# Designing a nanobody against a colicin D immunity protein domain

The target is a colicin D immunity protein domain-containing protein from Mycobacteriales, possibly shown as just one domain: MMADGRADVSRMLAVYEPLLRAFVSGELSADNFEAAYLAKFKQDRSQVPGPEFEVLDGLFADVDDYVADAVLRERAGGLDAEQLRDRARAAYTRLYESRPGPGRV

The starting binder is a nanobody (VHH) of 113 residues: DVQLQASGGGSVQAGGSLRLSCVASQNVFSLFRMGWYRQVPGSQRERVALIQDDRIFYAGSVEGRFTISRDNAKNSIYLQMNNLKPEDSAVYYCRAYFDHFYWGQGTQVTVSS

A model of the two together, with the target as the first chain:
Amino acid sequence: MMADGRADVSRMLAVYEPLLRAFVSGELSADNFEAAYLAKFKQDRSQVPGPEFEVLDGLFADVDDYVADAVLRERAGGLDAEQLRDRARAAYTRLYESRPGPGRV
Amino acid sequence: DVQLQASGGGSVQAGGSLRLSCVASQNVFSLFRMGWYRQVPGSQRERVALIQDDRIFYAGSVEGRFTISRDNAKNSIYLQMNNLKPEDSAVYYCRAYFDHFYWGQGTQVTVSS
Repeated sequence: MMADGRADVSRMLAVYEPLLRAFVSGELSADNFEAAYLAKFKQDRSQVPGPEFEVLDGLFADVDDYVADAVLRERAGGLDAEQLRDRARAAYTRLYESRPGPGRV
Repeated sequence: DVQLQASGGGSVQAGGSLRLSCVASQNVFSLFRMGWYRQVPGSQRERVALIQDDRIFYAGSVEGRFTISRDNAKNSIYLQMNNLKPEDSAVYYCRAYFDHFYWGQGTQVTVSS
């Protein structure tokens, strides 16, 4: 008796796609991505349980682990900007079935 | 800083019940999310139950058997675990997000067949 769960998942995923794409592409800095992702995740009312949510939730935890300051990161651990981008790229690939680009590069 | 104190673990036979408690140093309504995780030695911690705002999520392996709840007067969240199975044996942790993630200390749950 579940409602159209595929549509609900599609709506949830659409909320995040532009933000992840902009970060993965290099358009956003890690600091700007951190601020935007935390805000979006906390305010998102479209979240539904399932494997897709688990990917978004894992990325939320990765964003929480991001430490911009290299000295603090060396002492306390955490992700640097490129590690965070790698995590976001993995999430993007998994959620949006990353389409290979047209082959420009 | 958020301080979390988990308790209520113990030994029980399969089919039994336990209730875990987690007391937070802050009003739990001020926290964005709280949840329960469990870990078997040698494995990663897995999320068992989550309250995020007014929404509740469960791992599929415990849905229908476990219930997460909160009590504002006692500044606590609970995990009611019914129909326990040997595979539920683990160290259980509570976790909260306020300005970042905080963990409580673990409480051992042991379910014998």

The target site combines helical residues (L38, F41, K42, F53, E54, D57, F60, A61 and D64) with a loop running from D44 to P49. Numbering is sequential along each chain, with no antibody scheme, and all mutations are in the binder. Every structure and outcome here is a computed prediction, not a measurement.

## Step 1: R33W and D54N

R33W in CDR1 and D54N in CDR2 together rank worse than the starting design, which remains the running best. Binder R33 forms a salt bridge with target D57 and rests against target F60, while binder D54 pairs with target R45. Neutral side chains cannot keep these salt bridges, which may explain the loss, but the model cannot place the variant reliably.

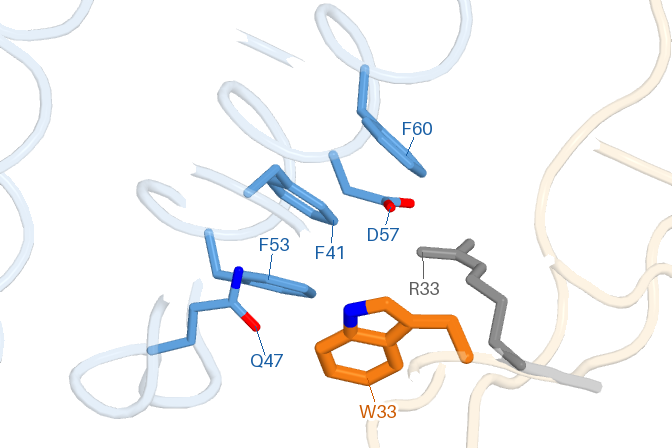
R33W near target F41, D57 and F60, with the old side chain gray, the new one orange and target residues blue. Here and below, any dashes link polar atoms that lie close in one sampled model; the text counts only contacts that most of the models share.

## Step 2: V28I and Q52K

Combining V28I in CDR1 with Q52K in CDR2 gives a predicted loss, and both are dropped. Binder V28 has no lasting target contact, whereas binder Q52 hydrogen-bonds to target Q47. Lysine may bring unwelcome charge near target K42, though the variant's position is too uncertain to confirm that.

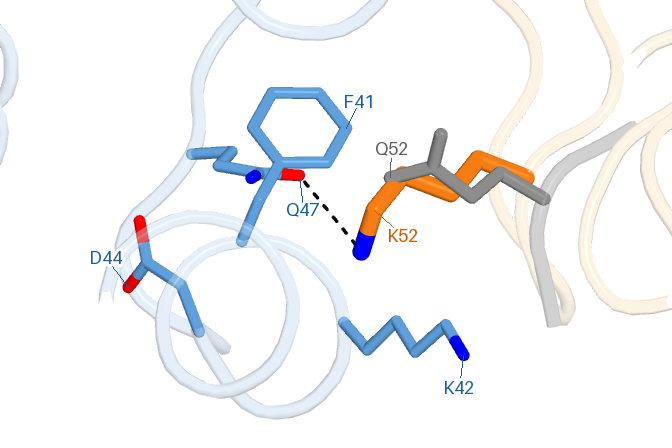
Q52K beside target F41, K42, D44 and Q47.

## Step 3: L50K and F101M

With L50K in CDR2 and F101M in CDR3, the modelled interaction gets weaker, so neither is kept. Binder L50 lies against target F53. Binder F101 covers target F60, A61 and D64, with a backbone hydrogen bond to D64. No dependable pose emerges, but adding charge to one hydrophobic contact and removing a ring from another could each be costly.

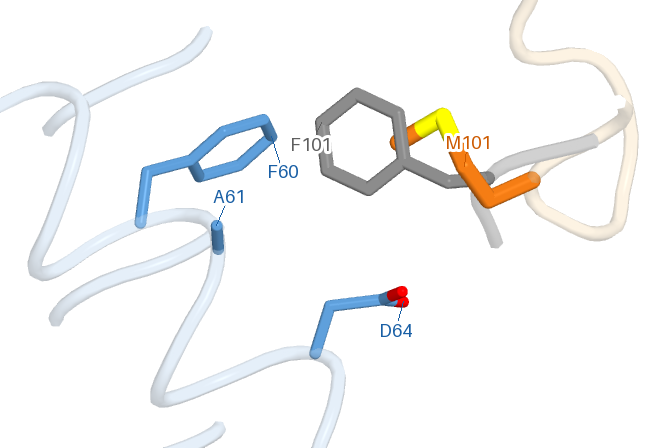
F101M, overlaid on the earlier design's pose, with target F60, A61 and D64.

## Step 4: R55P and H100K

R55P in CDR2 plus H100K in CDR3 ranks worse and is set aside. Binder R55 hydrogen-bonds to the backbone of target D44, despite sitting near the like charge of target R45. Binder H100 only grazes target D64. Proline cannot donate that hydrogen bond and may distort CDR2, although the variant's contacts are unresolved.

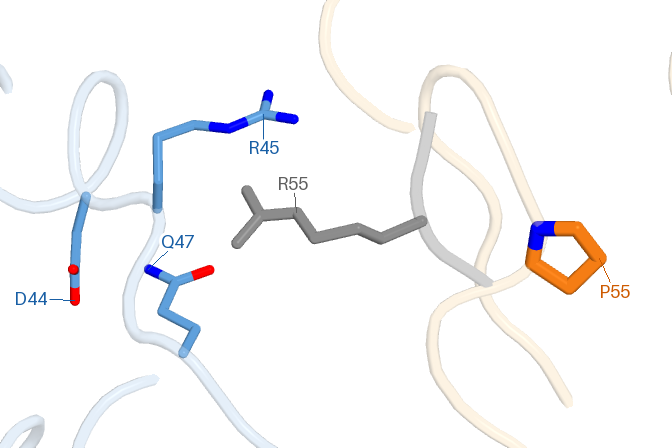
R55P, overlaid on the earlier design's pose, with target D44, R45 and Q47.

## Step 5: R33V and F101Y

R33V and F101Y make a design that is less likely to bind, by the model, and both are discarded. Valine is too short and nonpolar to replace binder R33's link to target D57. Tyrosine keeps the ring beside target F60 but adds a hydroxyl to accommodate. Without a trustworthy pose, either could be responsible.

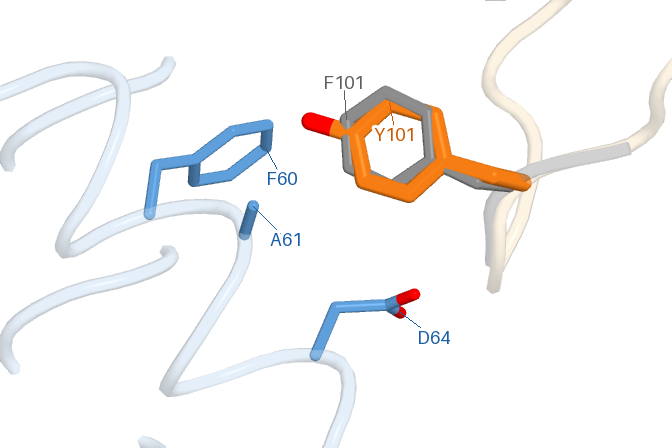
F101Y, overlaid on the earlier design's pose, with target F60, A61 and D64.

## Step 6: F32V and D53T

F32V in CDR1 and D53T in CDR2 produce a predicted loss, leaving the running best unchanged. Binder F32 nestles against target F41, K42 and F60, and binder D53 forms a salt bridge with target R45. The new contacts are uncertain, but valine probably leaves part of that largely aromatic patch uncovered, and threonine gives up the charge pairing.

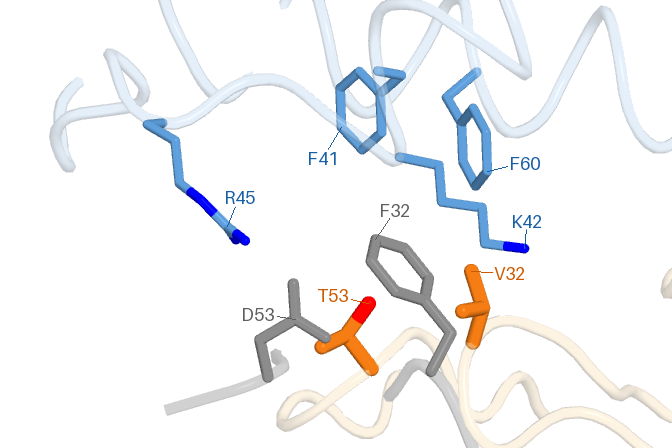
F32V and D53T with target F41, K42, R45 and F60.

## Step 7: R55H and F57M

The CDR2 pair R55H and F57M ranks worse and is not carried forward. Binder F57 sits against target V48, P49 and F53, a nonpolar surface suited to a flat ring. Methionine may cover it less well, and histidine may not reach the target backbone as binder R55 does. The model settles on no clear arrangement.

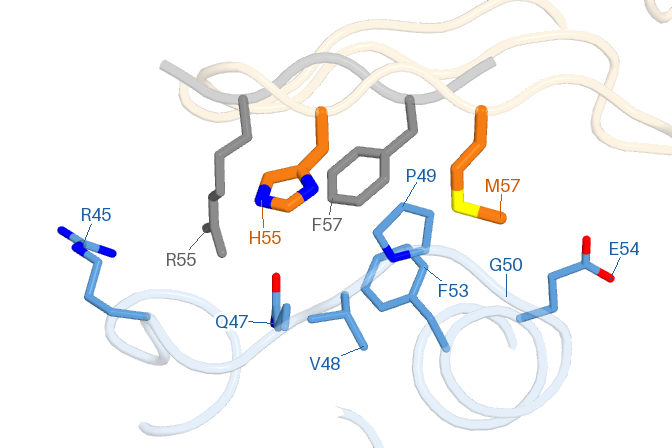
F57M and R55H with target R45, Q47, V48, P49 and F53.

## Step 8: F29S

F29S in CDR1 ranks far better and becomes the running best. Neither side chain makes a steady contact with the target, so the contacts do not explain the gain. Serine might let CDR1 adopt a more suitable shape, but that is conjecture.

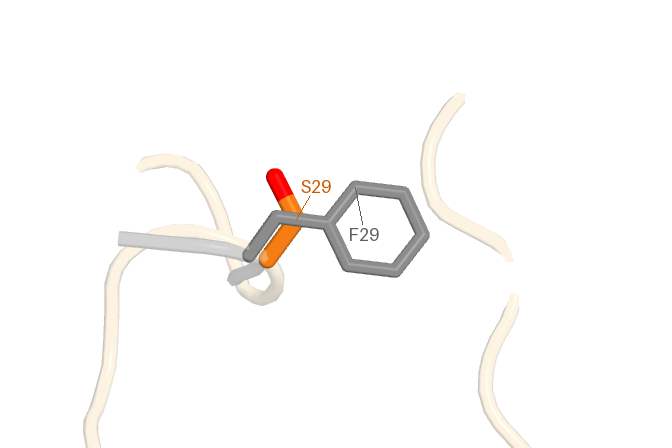
F29S, with no target residue close enough to be drawn.

## Step 9: R33Y and Y97F

R33Y with Y97F in CDR3 brings a large predicted loss, and the F29S design stays. Binder Y33 replaces the salt bridge to target D57 with a hydrogen bond and lies against D57 and F60. Binder F97 keeps tyrosine's contacts with target K42 and F60 and also touches D64. Elsewhere, binder R55 loses the hydrogen bonds that it makes in the running best to the backbone of target R45 and Q47. This step alone cannot separate the mutations' effects.

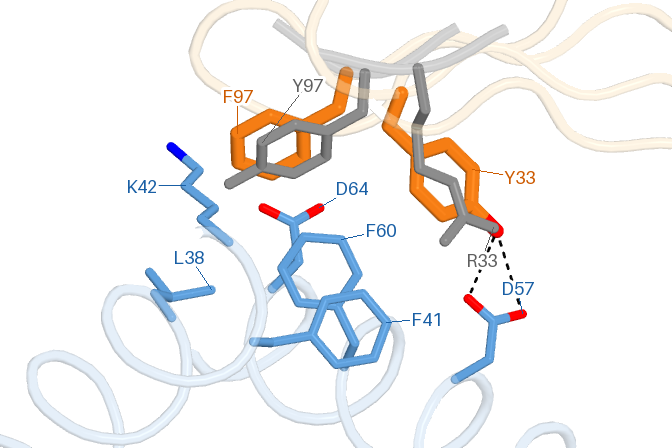
Y97F and R33Y among target L38, F41, K42, D57, F60 and D64.

## Step 10: Q52L and Y97F

Under Q52L and Y97F, the modelled interaction gets much weaker, and both are dropped. Leucine cannot make binder Q52's hydrogen bond to target Q47, and phenylalanine lacks binder Y97's hydroxyl. The variant cannot be positioned with confidence. Y97F is shared with step 9, which makes it a suspect.

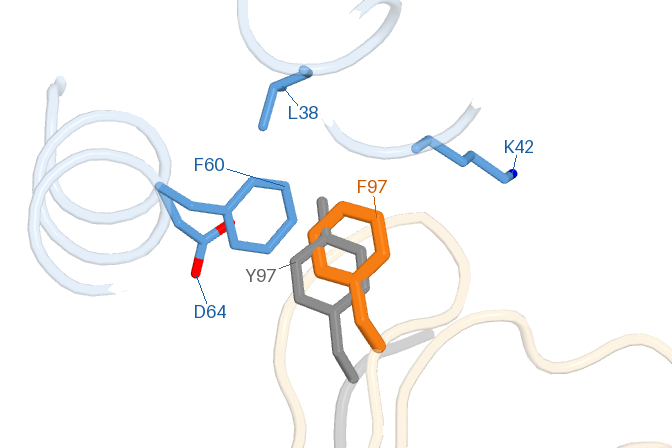
Y97F with target L38, K42, F60 and D64.

## Step 11: R33Y and Q52L

R33Y and Q52L together rank better and join F29S in the running best. Binder Y33 hydrogen-bonds to target D57 and fits against F41, D57 and F60. Binder L52 exchanges a hydrogen bond to target Q47 for close contact with Q47 and F53. Covering these aromatic residues plausibly outweighs the lost polar links, which include binder R55's bond to the target Q47 backbone.

Each mutation fares badly alongside Y97F, so the missing hydroxyl at binder position 97 is the likelier problem in steps 9 and 10, although the contacts do not show why.

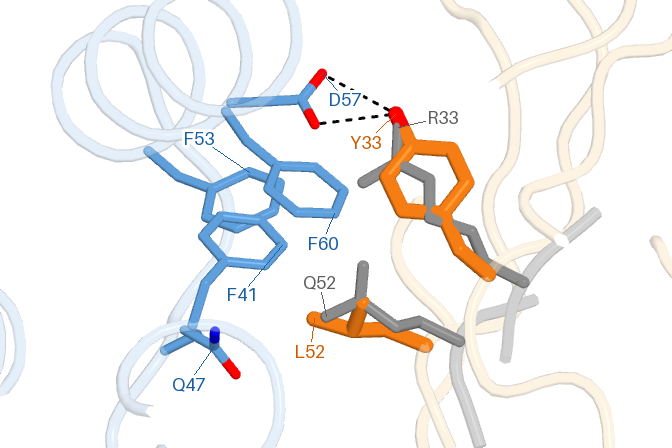
R33Y and Q52L with target F41, Q47, F53, D57 and F60.

## Step 12: Y33Q and L52Q

Y33Q and L52Q yield a predicted loss, so the tyrosine and leucine stay. Binder Q33 still hydrogen-bonds to target D57, binder Q52 regains its bond to target Q47, and binder R95 gains a salt bridge with target D57. However, these positions no longer cover target F41, F53 and F60. Polar links seem a poor substitute for that nonpolar contact.

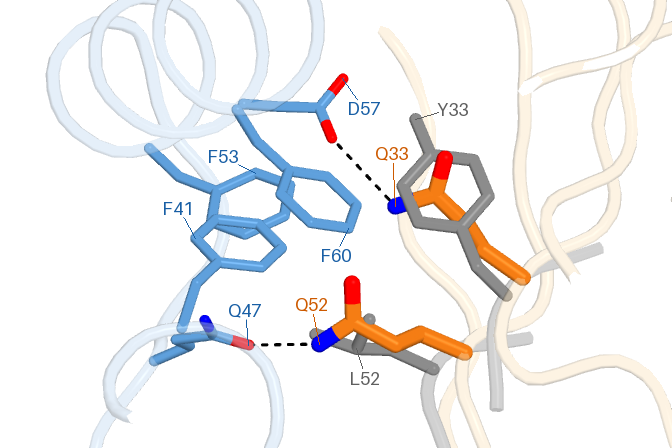
Y33Q and L52Q with target F41, Q47, F53, D57 and F60.

## Step 13: H100R

H100R ranks about the same and is not adopted. In the running best, binder H100 leans on target D64 and hydrogen-bonds to it, whereas arginine only brushes target D64 and D65. A positive charge near these acids does not become a salt bridge, and the histidine's bond appears dispensable.

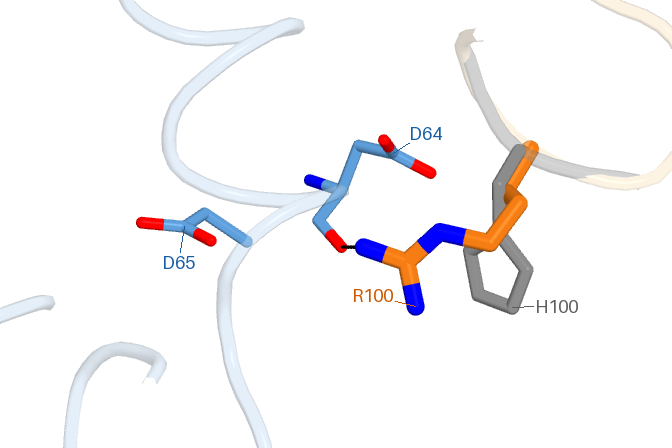
H100R beside target D64 and D65.

## Step 14: F57H

F57H leaves the design far less likely to bind, by the model, and phenylalanine is retained. Binder F57 now spans target Q47, V48, P49 and F53, but histidine reaches only Q47 and V48. Binder Y33 also loses touch with target F41, and binder L52 with target Q47. The smaller, more polar ring seems to loosen both its own patch and neighbouring contacts.

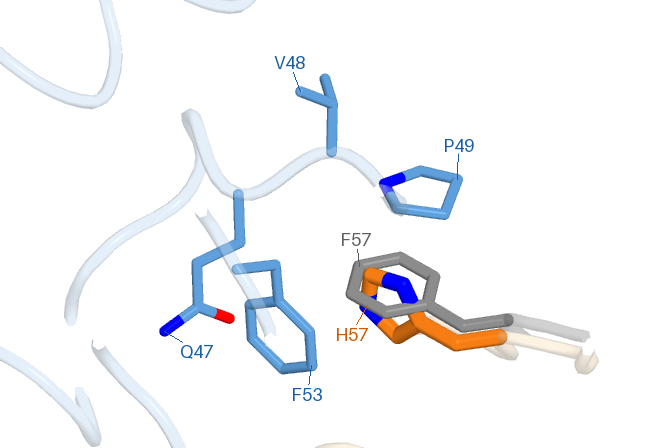
F57H against target Q47, V48, P49 and F53.

## Step 15: D53N and R55K

With D53N and R55K, the modelled interaction gets stronger, and both enter the running best. Binder N53 gives up the salt bridge with target R45 but lies against that residue and hydrogen-bonds to the backbone of target K42. Binder R55 had contacted target D44, R45 and Q47, while K55 bonds to the backbone of R45 and Q47. Binder Y97 also gains contact with target L38. Backbone bonding may seat CDR2 better, though neither mutation can be credited alone.

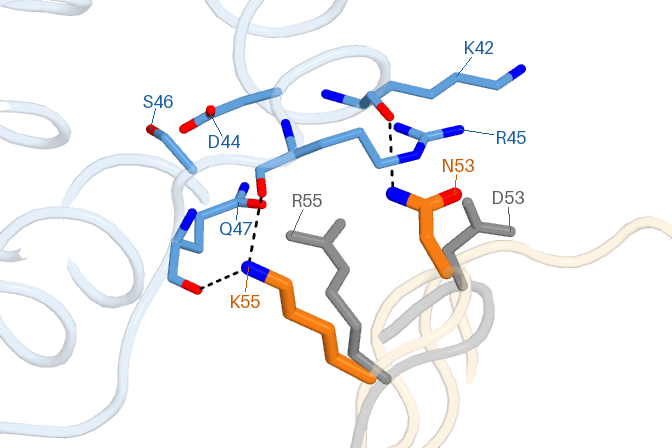
R55K and D53N along target K42, D44, R45, S46 and Q47.

## Step 16: R95F and F101N

The CDR3 pair R95F and F101N ranks worse and is discarded. Binder R95 only skims target A61, and F95 makes no steady contact. Binder N101 keeps the backbone hydrogen bond to target D64 but loses the ring's coverage of F60, A61 and D64. That lost surface is the likelier cause, and a new contact between binder L52 and target F41 does not make up for it.

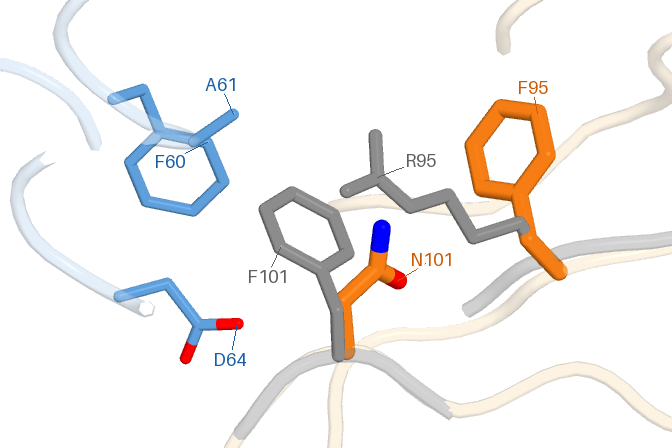
F101N and R95F with target F60, A61 and D64.

## What this target wants from a binder

The best design overall carries F29S, R33Y, Q52L, D53N and R55K. It ranks far better than the start, with a confidently predicted interface.

Final sequence: DVQLQASGGGSVQAGGSLRLSCVASQNVSSLFYMGWYRQVPGSQRERVALILNDKIFYAGSVEGRFTISRDNAKNSIYLQMNNLKPEDSAVYYCRAYFDHFYWGQGTQVTVSS

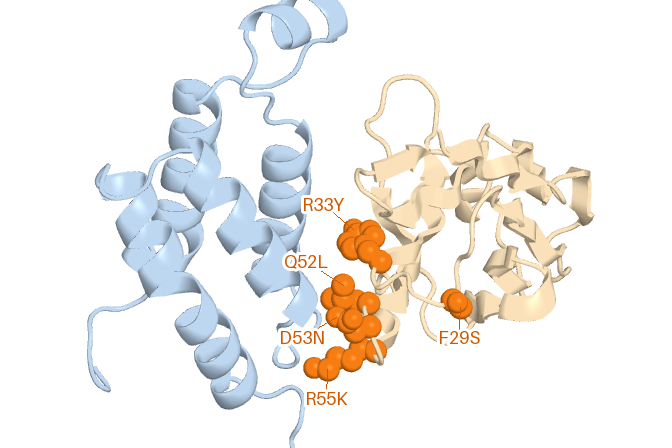
The final complex, with the target pale blue, the binder pale orange and side chains that differ from the start as orange spheres.

The predictions favor broad nonpolar coverage of the target's exposed rings. Binder F32, Y33, Y97 and F101 gather around target F60, with F32 and Y33 also covering target F41 and Y33 bonding to target D57. Binder L50, L52 and F57 cover target F53, with F57 extending over target V48 and P49. The evidence for an individual interface side chain is clearest for binder F57.

Around this core, the predictions favor hydrogen-bond donors at binder positions 53 and 55, facing the target backbone at K42, R45 and Q47. Framework R47 of the binder forms salt bridges with target E54 and D57, though it is never varied. Serine is strongly preferred to phenylalanine at binder position 29, while position 100 accepts histidine or arginine.

The predictions argue against histidine at binder position 57 and, less directly, against losing the Y97 hydroxyl or shrinking the rings at 32 and 101. They also discourage trading the nonpolar contacts at binder positions 33 and 52 for polar ones: here, a salt bridge is no guarantee of a better-ranked design.